Design review of an antibody Fv against ubiquitin-like protein 3

The target, ubiquitin-like protein 3: MSSHVPADMINLRLILVSGKTKEFLFSPNDSASDIAKHVYDNWPMDWEEEQVSSPNILRLIYQGRFLHGNVTLGALKLPFGKTTVMHLVARETLPEPNSQGQRNREKTGESNCCVIL

The starting Fv: VH: QVQLQQSGPRLVRPSQTLSLTCAISGDSISTSDVAWSWIRQSPSRGLEWLGRTQYDEEFYNDYAVSVKSRITVNPDTSRNQFTLQLNSVTPEDTALYYCARVGEDDDGDPISGFAYWGQGTLVTVSS VL: QSALTQPASVSGSPGQSITISCTGTSSDFGQYNDVNWYQQHPDKAPKVLLYEDSKRPSGVSSRFSGSKSGNTASLTISGLQAEDQADYHCSSLINPIIWVFGGGTKLTVL

In silico complex, binder last:
Amino acid sequence: MSSHVPADMINLRLILVSGKTKEFLFSPNDSASDIAKHVYDNWPMDWEEEQVSSPNILRLIYQGRFLHGNVTLGALKLPFGKTTVMHLVARETLPEPNSQGQRNREKTGESNCCVIL
Amino acid sequence: QVQLQQSGPRLVRPSQTLSLTCAISGDSISTSDVAWSWIRQSPSRGLEWLGRTQYDEEFYNDYAVSVKSRITVNPDTSRNQFTLQLNSVTPEDTALYYCARVGEDDDGDPISGFAYWGQGTLVTVSS
Amino acid sequence: QSALTQPASVSGSPGQSITISCTGTSSDFGQYNDVNWYQQHPDKAPKVLLYEDSKRPSGVSSRFSGSKSGNTASLTISGLQAEDQADYHCSSLINPIIWVFGGGTKLTVL
């Protein structure tokens, strides 16, 4: 854990399904969609194999659930000056919902393994 | 206050389909940033997460590998409930079944664990 | 079989501290902050004690603390009390979506 995280910022360690990680600093006012756009616009060089075509494809997963794009880090009550881990995944085109208005998410490669990125 | 109320048969014969319902009160199944899960417990295997549904513009389902070929979780927005269907059951599917919700609790705490559980339904699979 | 290993039982006397371990079988277990701990009394649903390795929900006693080092997470209960006698479960994600649980630990007080 780095002790250099500013006391008024939230450090996110983003983990890709591939296991690659990168840390970014955000404010509590940043939403999940703001974070996705920032990461898209500042895509790490060593993530080139995971590059996506649009920020709209990117989703944050926090503790096993997708975050709605409007959720802010402040609404999650994440600690200042500390690192929080989230996954960054690409939301691929999914099959059309069945008659109950649901759909099963397809994960490239594995059903018991990581979501694609 | 969020409450999860389970219903369904307690005895199922081998090769049949186990079907349980979890009715939600004090919350909506379409609440953003939460996921609705089925978890079972047996003496031999302990707690076992089976699958979940989550609303994010539409419902998304994910299932444990061990049951993926046999399981369906069905959300129902009109009744504010979700169901578990587990096909082709064997005696090894005998367990205490829970529905549960992961996500923020009523006090606004960012609980990332399963803070809400149904009362549990003991399902026996036998002839 | 469980992807998380816990001791089947632990015991302690009132006032002592005890530690329950939860060891991941995946090489990436230590990279996440996703270990949760649950307390389960007989005939009751589990109750979350800790989340994200060490965070406590409101209303959970500070006698319960958590840590993780390398491939092992730990739940420590200080000032052991009779009502702490229960089953304790750890959980973690094996990928960003799928939860797994440890086999559970029965804590006997005295």

The site centres on the target's loop from Gln63 to His68 and the strand residues Ile61, Val85 and His87, with Arg59, Lys77 and Arg91 adding positive charge. Binder residues carry H: or L: for the heavy or light chain, numbered sequentially along each, and target residues have no prefix. All structures and binding effects here come from computation, not measurement.

Trial 1 makes the replacement L:N33A. Should the binder carry it, its affinity is predicted to fall. In CDR-L1, L:Asn33 packs against Val85 and makes a backbone hydrogen bond to Gln63. The variant cannot be placed reliably on the target, so lost packing from the shorter alanine is only a plausible cause. The starting design remains the incumbent.

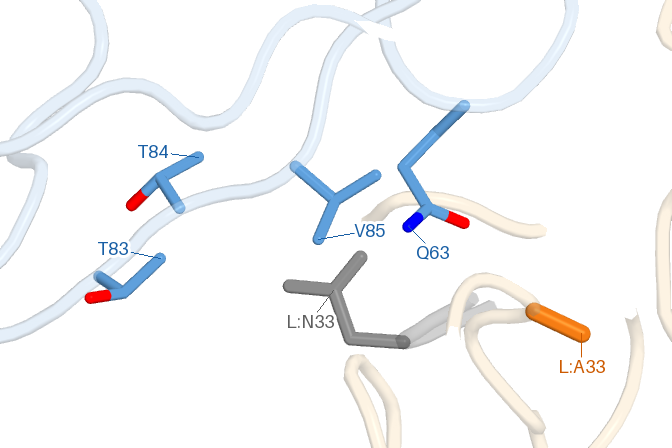
L:N33A is laid onto the earlier pose near Gln63 and Val85, with the old side chain gray, the new one orange and target residues blue. In every panel, a dashed line is a polar contact in that particular model; only those that persist from model to model count as bonds in the text.

Carrying H:V102L in trial 2, the Fv is predicted to be a far stronger binder than the incumbent. H:Val102 in CDR-H3 only grazes Gln63 and Arg65, whereas leucine settles against Gly64 and Arg65. Glycine leaves its backbone exposed, and the longer side chain probably reaches far enough to cover it. Although the binder shifts and H:Asp56 loses its salt bridge to Arg91, this variant becomes the incumbent.

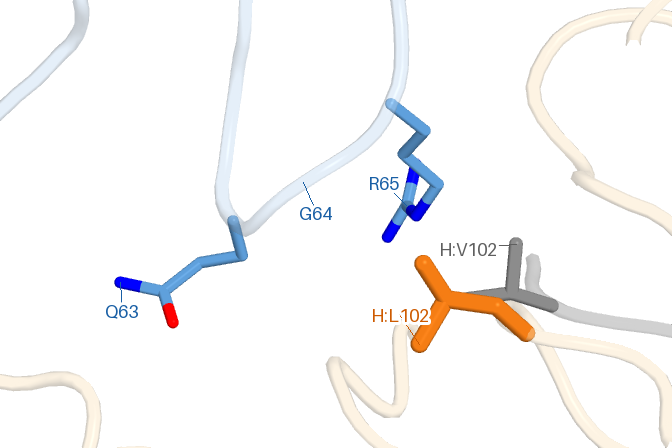
H:V102L is shown with Gln63, Gly64 and Arg65.

Trial 3 compares L:P96L with the incumbent, and its modelled binding is judged worse. L:Pro96 in CDR-L3 rests on both Ile61 and His87, while leucine, in a shifted pose, keeps only His87. The compact proline ring may fit this strand surface better, or hold the loop in shape. Proline stays.

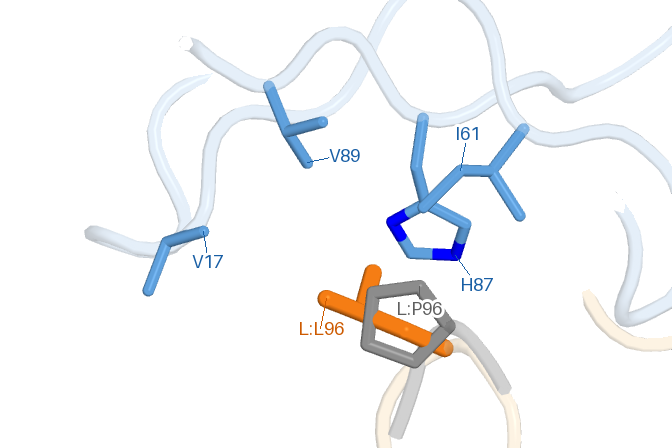
L:P96L is shown with Val17, Ile61, His87 and Val89.

Introduced in trial 4, H:G103K/L:I98F is a large setback for predicted binding. H:Gly103 in CDR-H3 lightly brushes Arg65, and L:Ile98 in CDR-L3 has no lasting contact. No dependable pose emerges for the variant. Lysine could bring unwelcome bulk and positive charge near Arg65, but its effect cannot be separated from the phenylalanine's. Both are dropped.

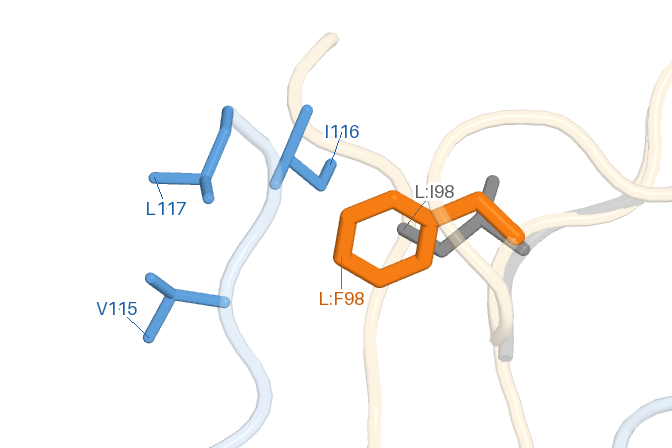
L:I98F is laid onto the earlier pose near Val115, Ile116 and Leu117.

For H:F59W in trial 5, the prediction is a setback. H:Phe59 in CDR-H2 has no consistent partner, and the larger tryptophan reaches Pro97. The binder moves, gaining contacts with Arg65 and Val89, while L:Glu52 lets go of Tyr62 and Gln63 and H:Asp33 leaves Val71. This exchange does not clearly explain the result. Phenylalanine is retained.

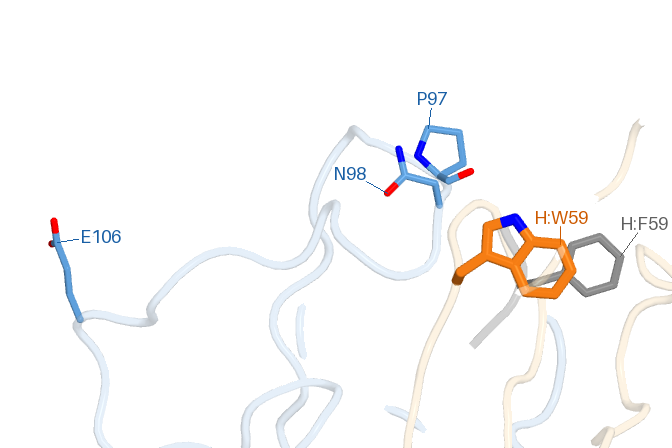
H:F59W is shown with Pro97, Asn98 and Glu106.

In trial 6, L:N95G/L:I97F is computed to perform better against the target than the incumbent. Both lie in CDR-L3. L:Ile97 contacts Ile61, Phe66 and Cys114, whereas phenylalanine spreads across Ile61, Gly64, Arg65 and Phe66. L:Gly95 just reaches His87, where asparagine has no stable contact. As the pose adjusts, H:Gly103 and H:Ser112 gain backbone hydrogen bonds to Arg65 and Gln63 respectively, and L:Glu52 loses its bond to Tyr62. The aromatic ring, the more flexible loop or both may help, and the pair is carried forward.

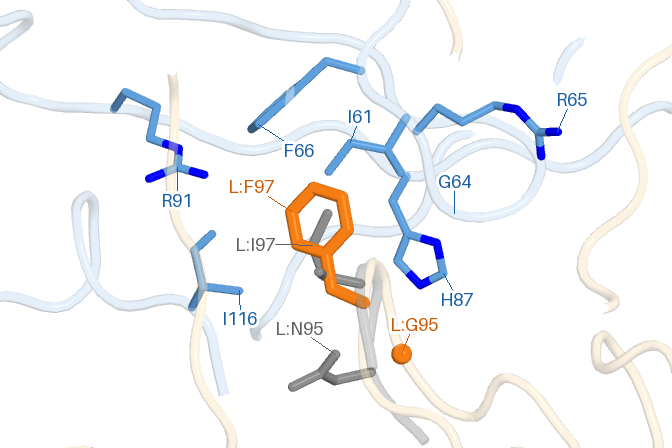
L:N95G/L:I97F is shown with Ile61, Gly64, Arg65, Phe66 and His87.

Should the binder carry H:Q54E, as in trial 7, its affinity is expected to hold about steady. Like H:Gln54 in CDR-H2, glutamate lies against Arg65 and Phe66 and hydrogen bonds to the Phe66 backbone. Shape and hydrogen bonding seem to matter more here than charge. The incumbent keeps glutamine.

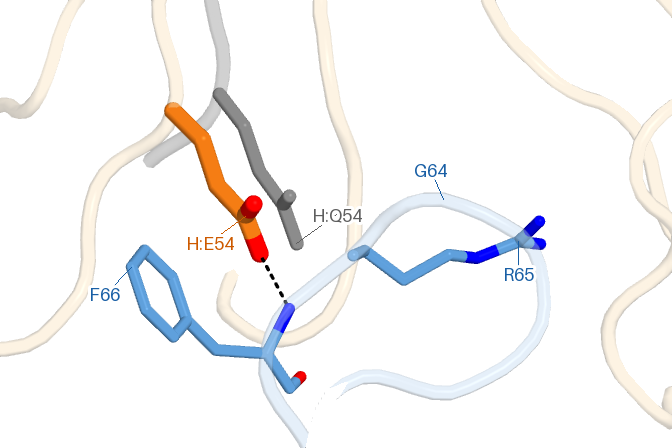
H:Q54E is shown with Gly64, Arg65 and Phe66.

Carrying H:A35F/H:E57Q in trial 8, the Fv is predicted to be a far weaker binder than the incumbent. H:Ala35 in CDR-H1 hardly reaches Gly64. Phenylalanine covers Gly64 and Arg65, and H:Leu102 loses both, which suggests competition for one patch. In CDR-H2, position H:57 trades a faint contact with His68 for one with Arg59 and gives up its charge. Either replacement could contribute, and neither is kept.

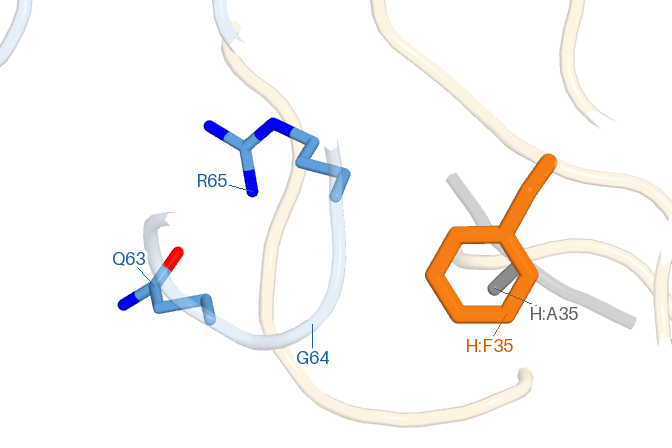
H:A35F is shown with Gln63, Gly64 and Arg65.

Trial 9 weighs H:L102G/L:F97P against the incumbent, and its modelled binding is judged far worse. H:Leu102 and L:Phe97 both cover Gly64 and Arg65, with the ring extending to Ile61 and Phe66. The variant has no trustworthy pose. Glycine and proline presumably remove much of that packing and may reshape both CDR3 loops, in unknown shares. The incumbent stands.

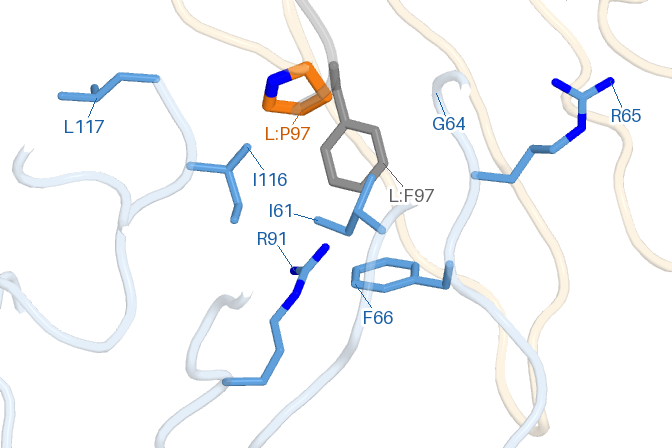
L:F97P is laid onto the earlier pose near Ile61, Gly64, Arg65 and Phe66.

Introduced in trial 10, L:F97Y is a roughly neutral change for predicted binding. Tyrosine keeps the Ile61 packing but not phenylalanine's contacts from Gly64 to Phe66, and L:Asp34 loses a hydrogen bond to Gln63. A ring against Ile61 may therefore be enough, with the wider footprint adding little. Phenylalanine stays.

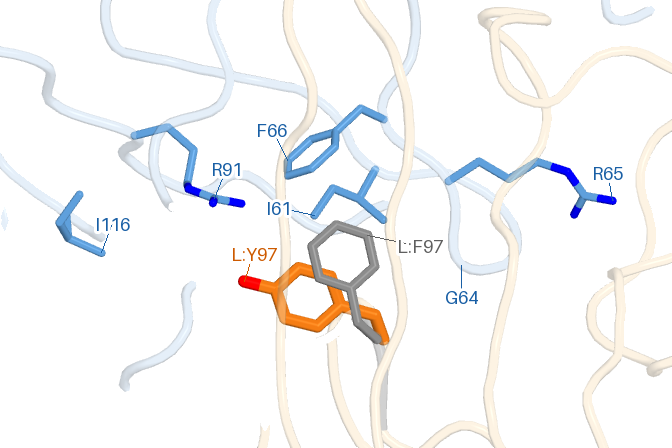
L:F97Y is shown with Ile61, Gly64, Arg65 and Phe66.

For H:D33N/H:Q54M in trial 11, the prediction is a large setback. H:Asp33 in CDR-H1 makes a backbone hydrogen bond to Arg65, while asparagine lies against Arg65 and Phe66 and bonds to the Phe66 backbone. Methionine at H:54 still touches Phe66 but lacks glutamine's polar end and loses its hydrogen bond. H:Leu102 also comes off Gly64. These losses may explain the result, though neither replacement is isolated. The pair is discarded.

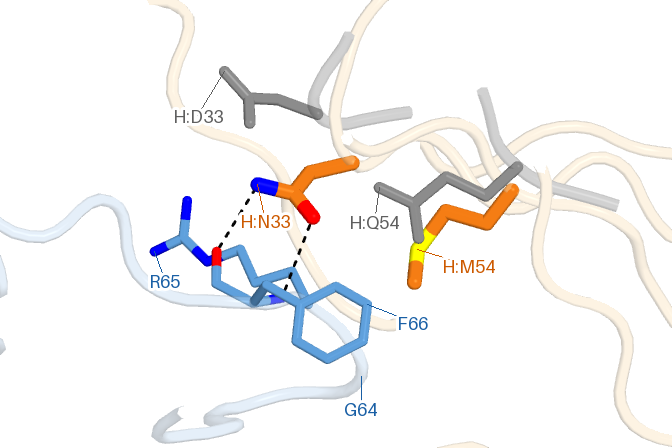
H:D33N/H:Q54M is shown near Gly64, Arg65 and Phe66, with the old binder laid onto the new pose.

In trial 12, L:G95N/L:P96N is computed to perform far worse than the incumbent. The restored L:Asn95 skims His87, as glycine does. L:Asn96 hydrogen bonds to His87 but gives up proline's packing there and on Ile61. Leucine at this position also loses Ile61, so that hydrophobic contact may be hard to replace, although the reversion could share the blame. Neither is adopted.

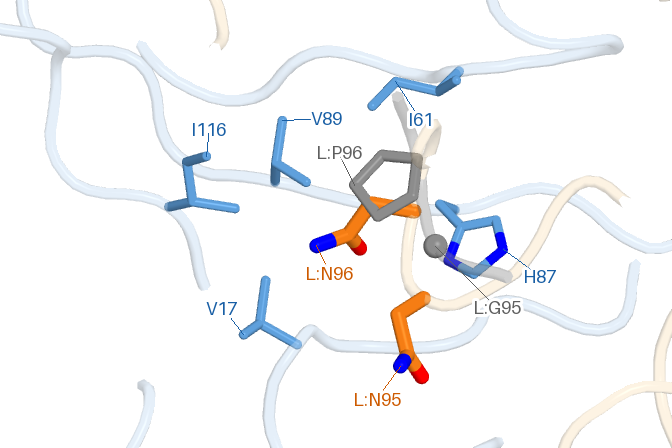
L:G95N/L:P96N is shown with Val17, Ile61, His87 and Val89.

Should the binder carry L:E52M, as in trial 13, its affinity is expected to change little. In the incumbent, L:Glu52 of CDR-L2 only brushes Gln63, and methionine is just as loosely placed by Tyr62 and Leu78. Salt bridges appear from H:Glu57 to Arg59 and from H:Glu58 to Arg105, while H:Asp56 loses its bond to His68. The position seems tolerant, and glutamate remains.

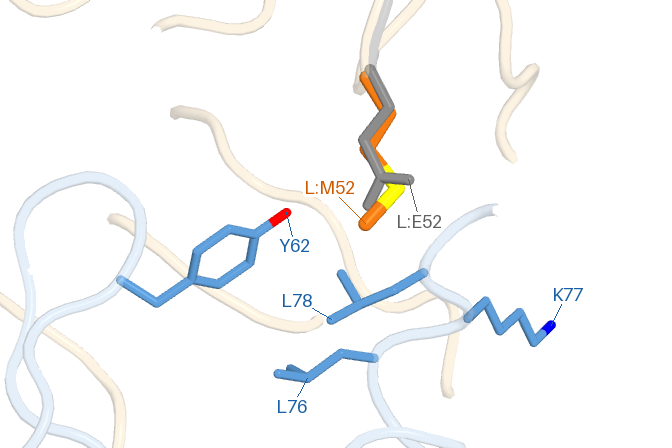
L:E52M is shown near Tyr62 and Leu78, with the old binder laid onto the new pose.

Carrying H:D109W in trial 14, the Fv is predicted to bind far more weakly than the incumbent. H:Asp109 in CDR-H3 sits at the fringe of Leu76 and Lys77, while tryptophan leans on Val71 and Ala75. Other contacts form as the binder moves, but H:Leu102 leaves Gly64 and H:Asp33 loses its backbone bond to Arg65. The bulky ring probably gains its foothold at the expense of the central loop. Aspartate stays.

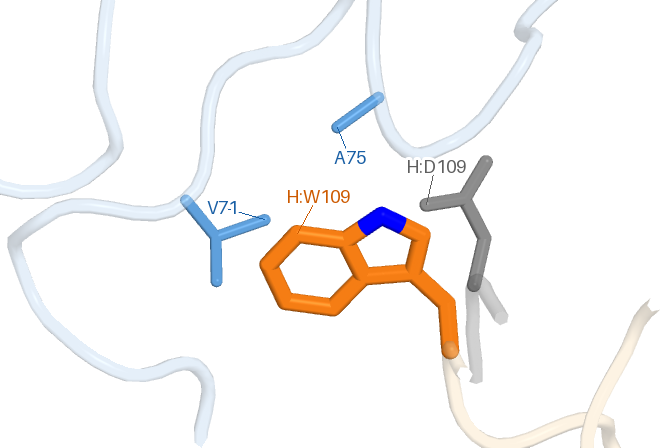
H:D109W is shown near Val71 and Ala75, with the old binder laid onto the new pose.

Trial 15 compares H:D33N/H:E104Y with the incumbent, and its modelled binding is judged better. H:Asn33 keeps the backbone bond to Arg65 and adds a hydrogen bond to the His68 backbone. Neither glutamate nor tyrosine at H:104 in CDR-H3 holds a contact, so any effect there is probably indirect. In the shifted pose, H:Glu57 pairs with Arg59, H:Asp109 pairs with Lys77 and H:Ser32 meets His68, while the bonds from H:Asp56 to His68 and H:Gly103 to Arg65 lapse. H:D33N fares very differently in trial 11, so the credit belongs to the pair, which is kept.

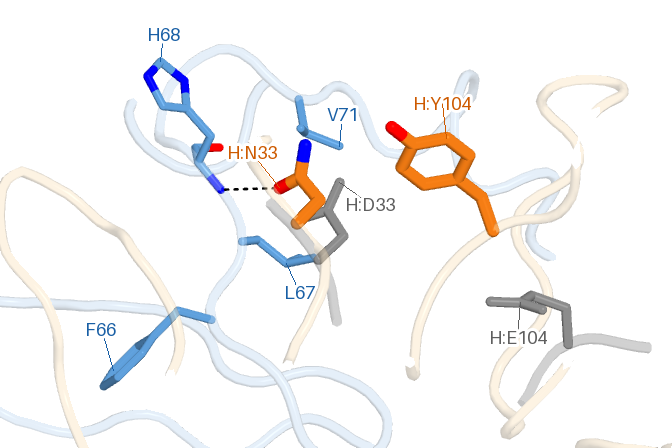
H:D33N/H:E104Y is shown with Phe66, Leu67, His68 and Val71.

The best design overall carries H:D33N/H:V102L/H:E104Y/L:N95G/L:I97F. It is predicted to bind far better than the start, with a confidently modelled interface.

Its sequence: VH: QVQLQQSGPRLVRPSQTLSLTCAISGDSISTSNVAWSWIRQSPSRGLEWLGRTQYDEEFYNDYAVSVKSRITVNPDTSRNQFTLQLNSVTPEDTALYYCARLGYDDDGDPISGFAYWGQGTLVTVSS VL: QSALTQPASVSGSPGQSITISCTGTSSDFGQYNDVNWYQQHPDKAPKVLLYEDSKRPSGVSSRFSGSKSGNTASLTISGLQAEDQADYHCSSLIGPFIWVFGGGTKLTVL

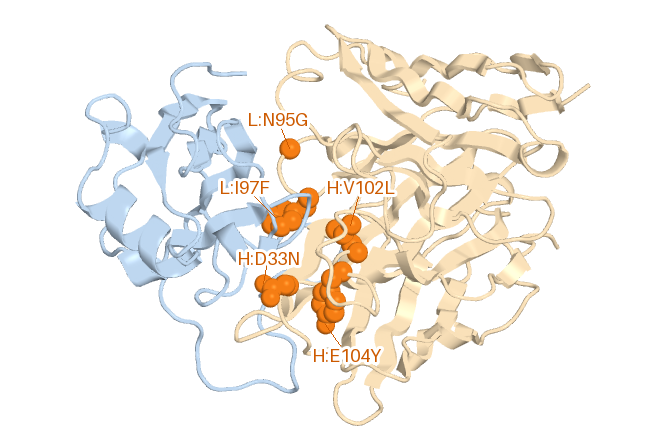
The final complex shows the target in pale blue and the binder in pale orange, with side chains that differ from the start as orange spheres.

The predictions favor a binder that covers the target's Gly64 and Ile61 with well-fitted hydrophobic side chains. The clearest case is leucine at H:102 against Gly64, the only gain traced to a single replacement. Against Ile61 they favor proline at L:96 and accept phenylalanine or tyrosine at L:97, alongside glycine at L:95.

Around that core, they favor asparagine at L:33 beside Gln63 and Val85, glutamine or glutamate at H:54 for the Phe66 backbone, and asparagine at H:33 for the His68 backbone when paired with H:Tyr104. Acidic side chains at H:56, H:57 and H:109 meet Arg59, Arg91 and Lys77 in the final model, though no trial isolates the value of those charges.

The predictions argue against stripping side chains from the core, and suggest caution with added bulk at H:35, H:59, H:103 and H:109. New contacts alone are a poor guide, since every variant modelled with H:Leu102 displaced from Gly64 is predicted to bind far worse, whatever it gains elsewhere.